Engineer: The target is the co-chaperone DjlA N-terminal domain-containing protein from Hyphomicrobiales: MFDQLRRLLSDFTGEGEHDAFAVDDWRVAAAAMLVSLIGADGVATEREKTVLHDVLKARFSLDEAETADLMEAARRREADSIDLYGFTSVLKRSLDAEGRAGVVEMMWEIVFADGAAHELEDSIVWRAADLLGVSDRERVELKRRIAARVRPAGVEQV

The starting binder is a 73-residue minibinder: SSSSEEELEADVAELEEIARAQARRNGPEDLELFEFIARMARELAGGNPEELMKIYIKAYIVLLVRQVRRARQ

Here is the predicted structure of the unmutated complex.
């Protein structure tokens, strides 16, 4: 399962050649998060875009071409991302801590409905839980409880 | 308070648009399904914003998982 998804993502990045930034590059993930944050209210100024460009260039020691490639990879990752920031922002306003944990629980229930969670599904649930302010301990406990319900590894919850 | 109810209704409308945007990103099949759900949600919830919120939260999560699973294939 992971290999199939990994091949798909590698095809997007033009595996092992001119694209300096693969999909799983942590710098692409960091840049995508920053791109998401400056566009969160739907208005990113040219100054904000220039500051981000200059920060990424300096922080990662890139030349102009590499910075442009990183910015484009980050924009593509942001365009492919689910609108987690908008979604979780509404939920933080609308739900108390118990309600927000319930959303994370629901995410695991849906993810595990067809079997084990995969790397991308796991990553998305972790990001949503972080944005909702659900503690690391609670995230692990919820995942284990829900995974135990669907696994044929014996009946522990009974 | 009335201010609290107006904020909840605005939050529900925002969740609806977020879910619709996700459905559109997923493709025309998911968008058609979401538009059907949205029409029925107002009738089924009877104008109750808390029930609408629950419907749209679940719809968004389902659309999210569908997108990720398509990327797996």

What is the site like?

Analyst: It is mostly helical, mixing nonpolar target residues such as F87, V90 and M106 with charged ones such as D83, R93 and E121. All structures and binding effects here are computed, not measured. Mutations always refer to the binder, and the residues they touch belong to the target.

Engineer: The start has no reliable pose, so V68 and R72 in helix 3 have no known partners. My colleague expects V68P with R72Y to bind more poorly. Do you agree?

Analyst: Yes, predicted binding is weaker, so the start stays. The pose is still uncertain, though proline may disrupt the helix.

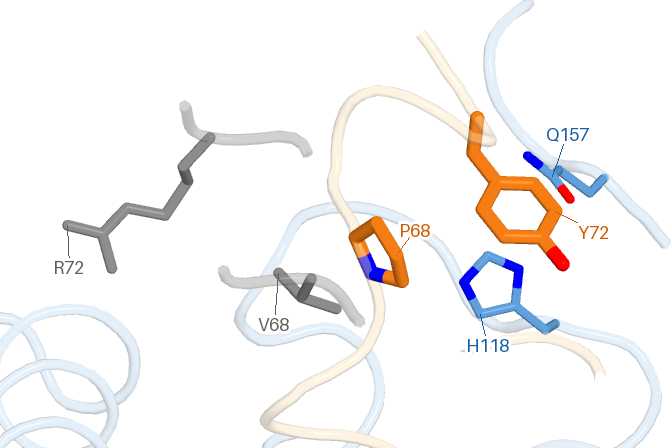
R72Y and V68P near target H118 and Q157, with old side chains gray, new ones orange and target residues blue. Throughout, dashed lines are the polar contacts of just the one model drawn; the text goes by what most predictions agree on, which may be fewer bonds.

Engineer: F36 and M40 in helix 2 also lack known partners. With F36E and M40E, does binding drop?

Analyst: No, it climbs in the prediction, making this the best design so far. Neither glutamate touches the target steadily, so contacts don't explain the gain.

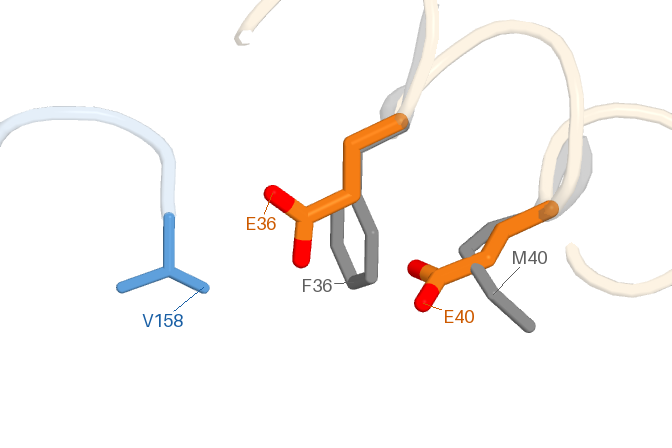
F36E and M40E, with target V158.

Engineer: Binder D11 in helix 1 now packs against V90 and forms a salt bridge with R93, while L64 in helix 3 meets I124. Is D11E with L64Y stronger or weaker?

Analyst: Weaker, as modelled, and both are dropped. The pose becomes unreliable; either larger side chain might fit poorly.

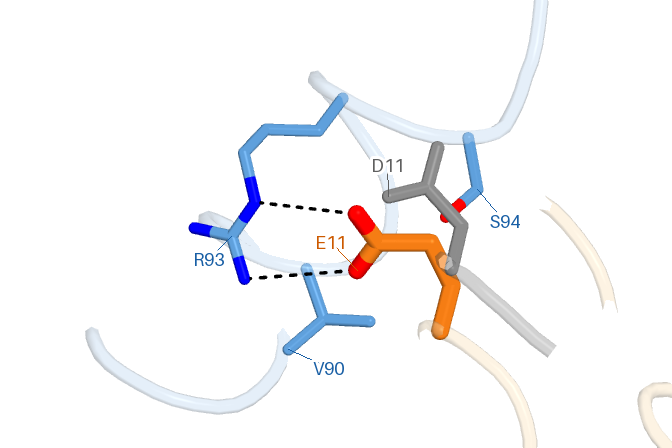
D11E beside target V90, R93 and S94.

Engineer: Q22 in helix 1 grazes I82, and L33 in helix 2 has no stable partner. Which way do Q22M and L33N move binding?

Analyst: The prediction hardly moves, so neither is kept. M22 only brushes D83 and N33 stays unengaged, so little seems gained or lost.

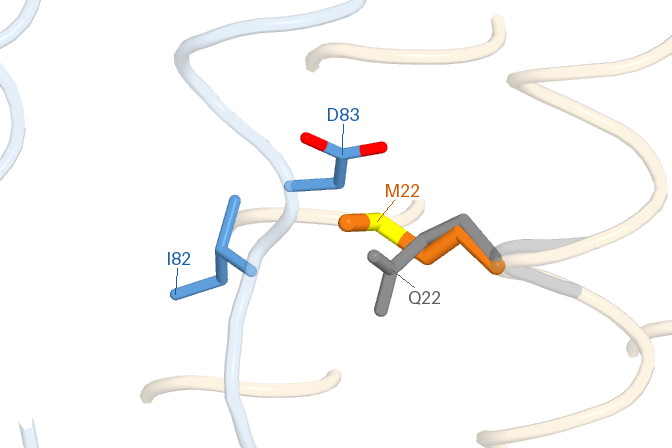
Q22M near target I82 and D83.

Engineer: E17 in helix 1 makes no lasting contact. Is my colleague right that E17W binds worse?

Analyst: No, predicted binding is comparable, and E17 stays. The tryptophan packs against target A40 and hydrogen-bonds to its backbone. Binder R24 and Q67 gain contacts too, but R25 leaves D80, so the changes may offset each other.

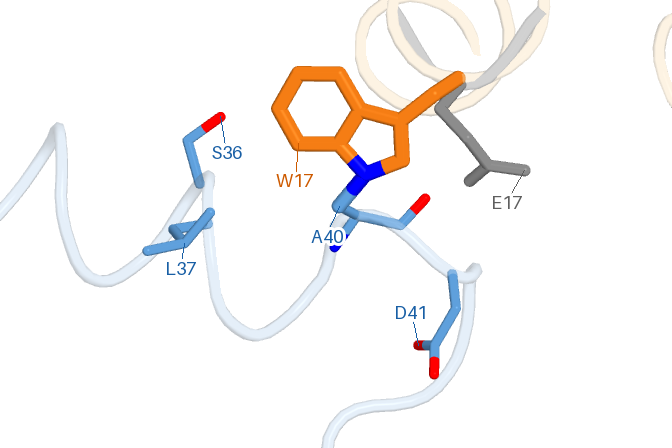
E17W beside target S36, L37, A40 and D41.

Engineer: In helix 1, S3 has no steady partner, and binder D11 meets V90 and R93. Does binding fall with S3P and D11N?

Analyst: No, computed binding rises, and this becomes the best design so far. The pose shifts: P3 skims R93 and S94, while N11 keeps V90 and trades the salt bridge for a hydrogen bond to S94. R25 loses D80. Neither mutation can be credited alone.

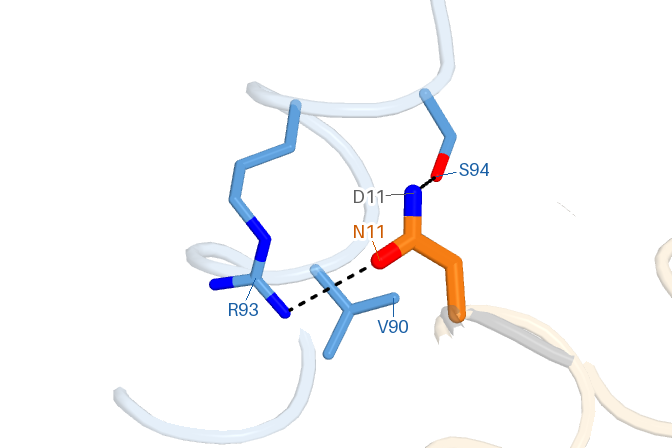
D11N beside target V90, R93 and S94.

Engineer: E14 in helix 1 rests against V90 and pairs with R93. Is E14N stronger or weaker?

Analyst: Weaker in the prediction, so E14 stays. The shorter, neutral asparagine hardly reaches either residue, and binder Y60 and R72 lose hydrogen bonds. Glutamate's length and charge probably both matter.

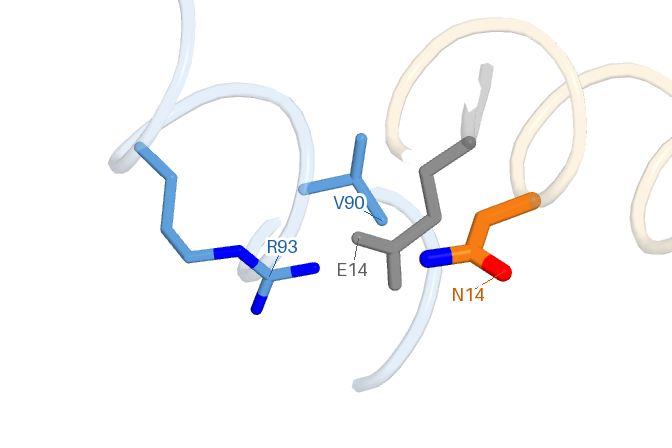
E14N beside target V90 and R93.

Engineer: R25 in helix 1 brushes D83, and K58 in helix 3 lies against M106. Where do R25N and K58M take binding?

Analyst: Downward, as modelled, and neither is kept. N25 grazes A79, and M58 still meets M106. Removing positive charge near an acidic patch may be the cost.

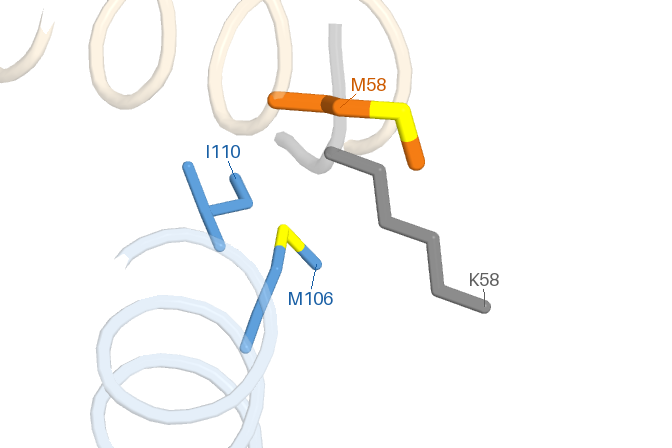
K58M beside target M106 and I110.

Engineer: L15 in helix 1 packs against F87, V90 and L91. R69 in helix 3 forms salt bridges with D114 and E121 and a hydrogen bond to V111's backbone. My colleague suspects L15K with R69Y binds worse. Is that so?

Analyst: Yes, it is predicted to be far weaker and is discarded. No dependable pose remains. Lysine brings charge to a nonpolar patch and tyrosine cannot form salt bridges, so either could be responsible.

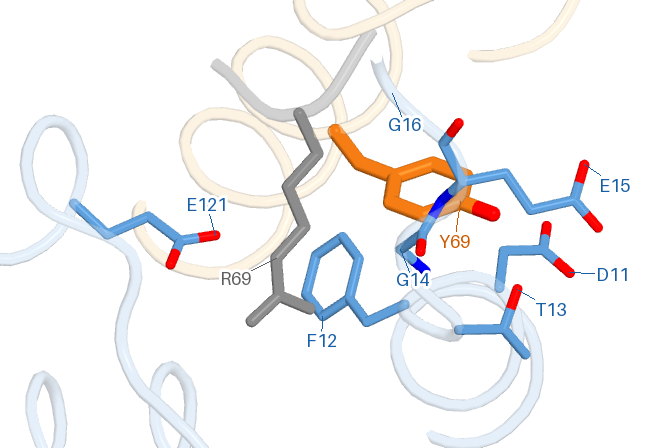
R69Y near target D11, F12, G14 and E121.

Engineer: In helix 3, Y60 contacts L84 and F87 and hydrogen-bonds to D83's backbone, while V68 sits against L120, E121 and I124. Do Y60H and V68I lower binding?

Analyst: Yes, predicted binding drops sharply, so both are dropped. I68 retains its partners, but H60 keeps only F87, and binder L64 loses I124. That suggests tyrosine's reach matters, though the mutations aren't separated.

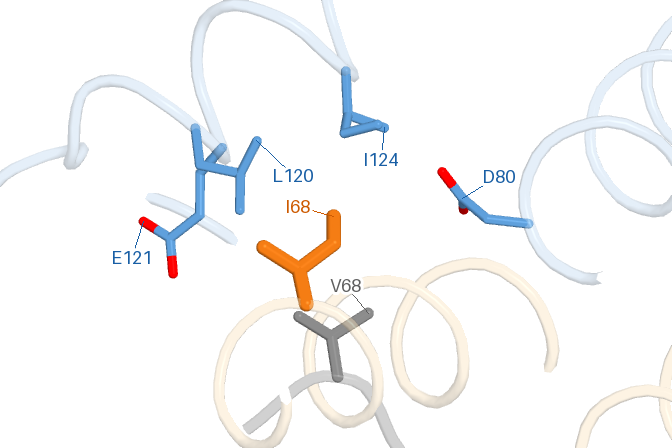
V68I beside target D80, L120, E121 and I124.

Engineer: I57 in helix 3 nestles among F87, L91, V103 and M106, and R25 lightly touches D83. Stronger or weaker with R25H and I57V?

Analyst: Weaker, by prediction, and neither carries forward. H25 packs against D80 and hydrogen-bonds to its backbone, but V57 loses L91 and M106. The smaller valine may underfill the pocket.

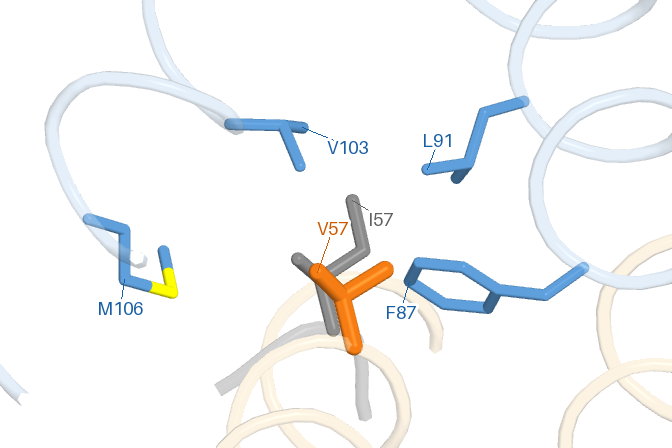
I57V among target F87, L91, V103 and M106.

Engineer: With I57 in that pocket and V68 against L120, E121 and I124, which way do I57G and V68R move binding?

Analyst: Far downward in the model, so both are rejected. The pose turns uncertain. Glycine would empty the pocket and loosen the helix, while arginine may crowd its neighbors.

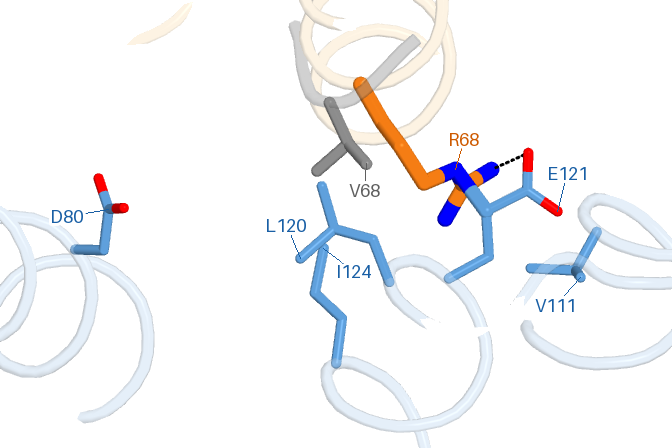
V68R near target D80, V111, L120, E121 and I124.

Engineer: L15 covers F87, V90 and L91, and R25 skims D83. Is my colleague right to expect poorer binding from L15A with R25F?

Analyst: Yes, much poorer as computed, and neither stays. The pose shifts and F25 finds A29, A32, R77 and S81, but A15 scarcely reaches F87 and V90. Binder M53 and Y60 also lose contacts. The new packing apparently cannot replace the old.

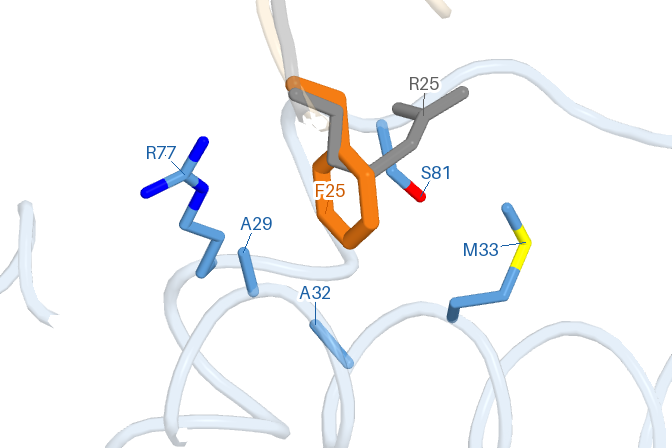
R25F beside target A29, A32, R77 and S81.

Engineer: I18 in helix 1 lies against G86 and F87. Does I18P reduce binding?

Analyst: Yes, the predicted drop is large, and I18 stays. No trustworthy pose emerges. Proline lacks the backbone hydrogen a helix needs, so it probably distorts helix 1 as well as removing packing.

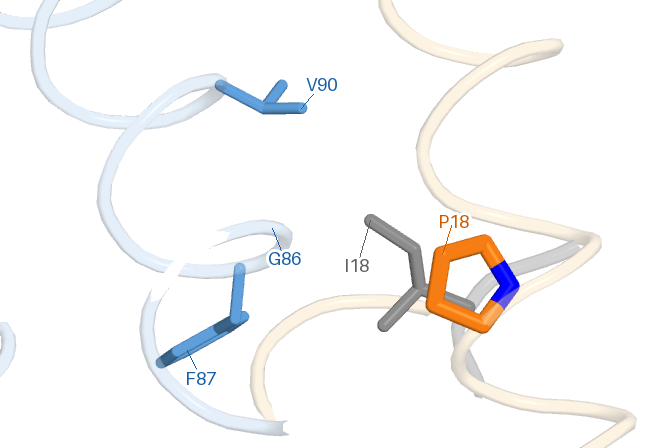
I18P near target G86, F87 and V90.

Engineer: Binder E40 has no stable partner, and K58 touches M106. Is E40N with K58I stronger or weaker?

Analyst: Weaker, as predicted, so both are set aside. N40 remains unengaged and I58 still touches M106, so the contacts offer no explanation.

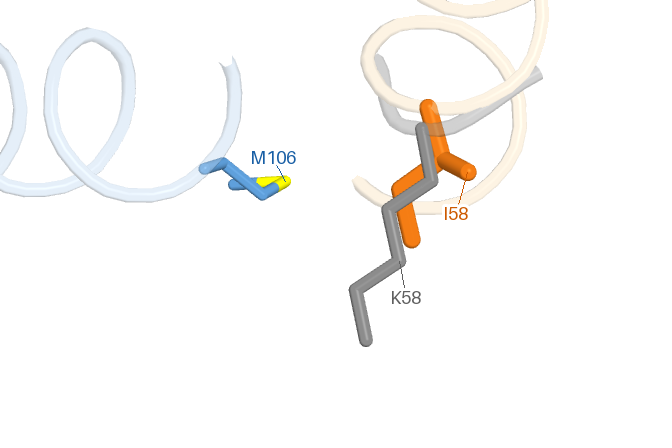
K58I beside target M106.

Engineer: I57 fills its nonpolar pocket, and R69 holds V111, D114 and E121. What direction do I57L and R69S give?

Analyst: Steeply downward in the prediction, and neither is kept. The pose is no longer reliable. Serine gives up arginine's charge and reach, a likely cost, although leucine's different branching could contribute.

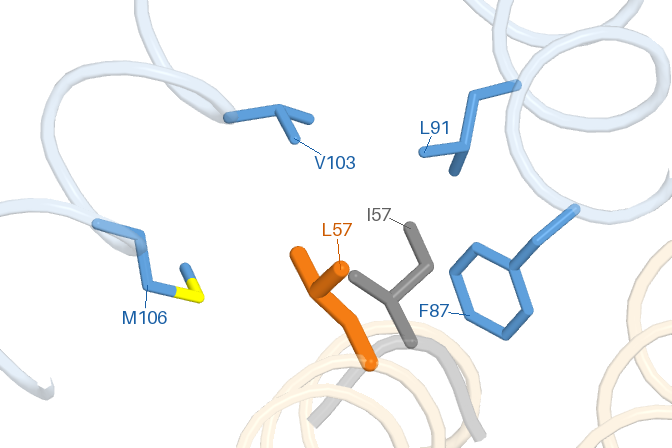
I57L among target F87, L91, V103 and M106.

Engineer: A21 in helix 1 has no steady contact. My colleague thinks A21R binds more poorly. Do you?

Analyst: No, it is predicted to bind more strongly and becomes the best design so far. R21 forms a salt bridge with D83, I18 gains packing on D83, and R25 pairs with D80, though Y60 loses its hydrogen bond to D83. Added positive charge seems to suit this acidic patch.

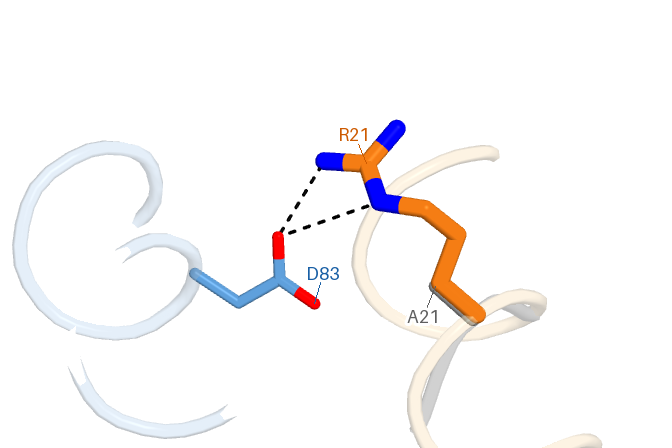
A21R beside target D83.

Engineer: Binder N11 now touches V90 and hydrogen-bonds to R93 and S94, while L15 meets F87 and V90. Does binding drop with N11D and L15I?

Analyst: No, modelled binding climbs, and both are kept. The restored D11 forms a salt bridge with R93 while retaining V90 and S94. I15 keeps leucine's partners, though I57 loses V103 and I61 loses F87. The salt bridge plausibly helps, but its effect isn't isolated.

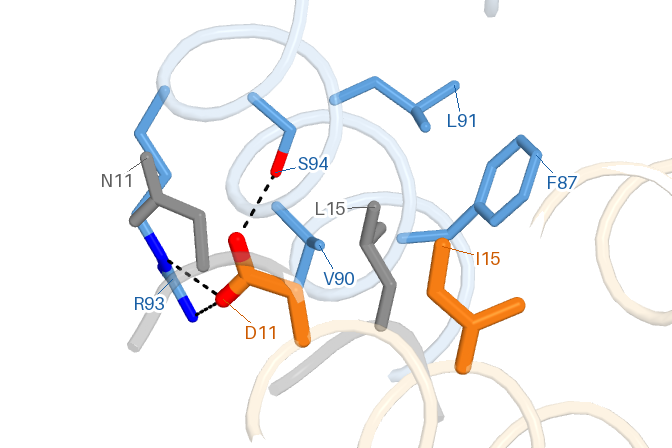
N11D and L15I beside target F87, V90, L91, R93 and S94.

Engineer: Which design is best overall?

Analyst: That one, with S3P, L15I, A21R, F36E and M40E relative to the start. Its predicted binding is far stronger, and its modelled interface is confident: SSPSEEELEADVAEIEEIARRQARRNGPEDLELFEEIAREARELAGGNPEELMKIYIKAYIVLLVRQVRRARQ

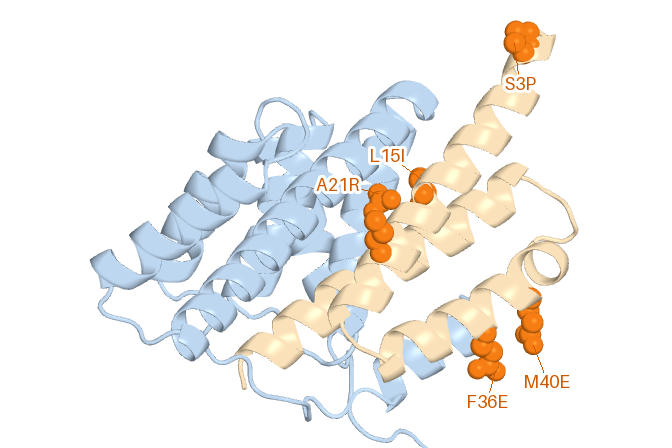
The final complex, with the target pale blue, the binder pale orange and side chains that differ from the start as orange spheres.

Engineer: What does this target want from a binder?

Analyst: The predictions favor a nonpolar center with matched charges around it. Binder I15, I18, I57 and Y60 surround target F87, with tyrosine also hydrogen-bonding to L84's backbone. Binder I61, V62 and V65 cover I110, and V68 meets L120 and I124. In the final model, binder L33, I37 and L44 also pack against the target's N-terminal stretch, where binder E40 hydrogen-bonds to Q4.

For charge, they favor acidic side chains at binder positions 11 and 14 facing R93, arginines at 21 and 25 facing D80 and D83, and arginine at 69 facing D114 and E121.

They disfavor proline within the contacting helices, as at 18, and a shorter, neutral residue at 14. With less certainty, because those mutations came in pairs, they argue against shrinking 15, 57 or 60, placing charge at 15 or 68, and replacing R25, K58 or R69.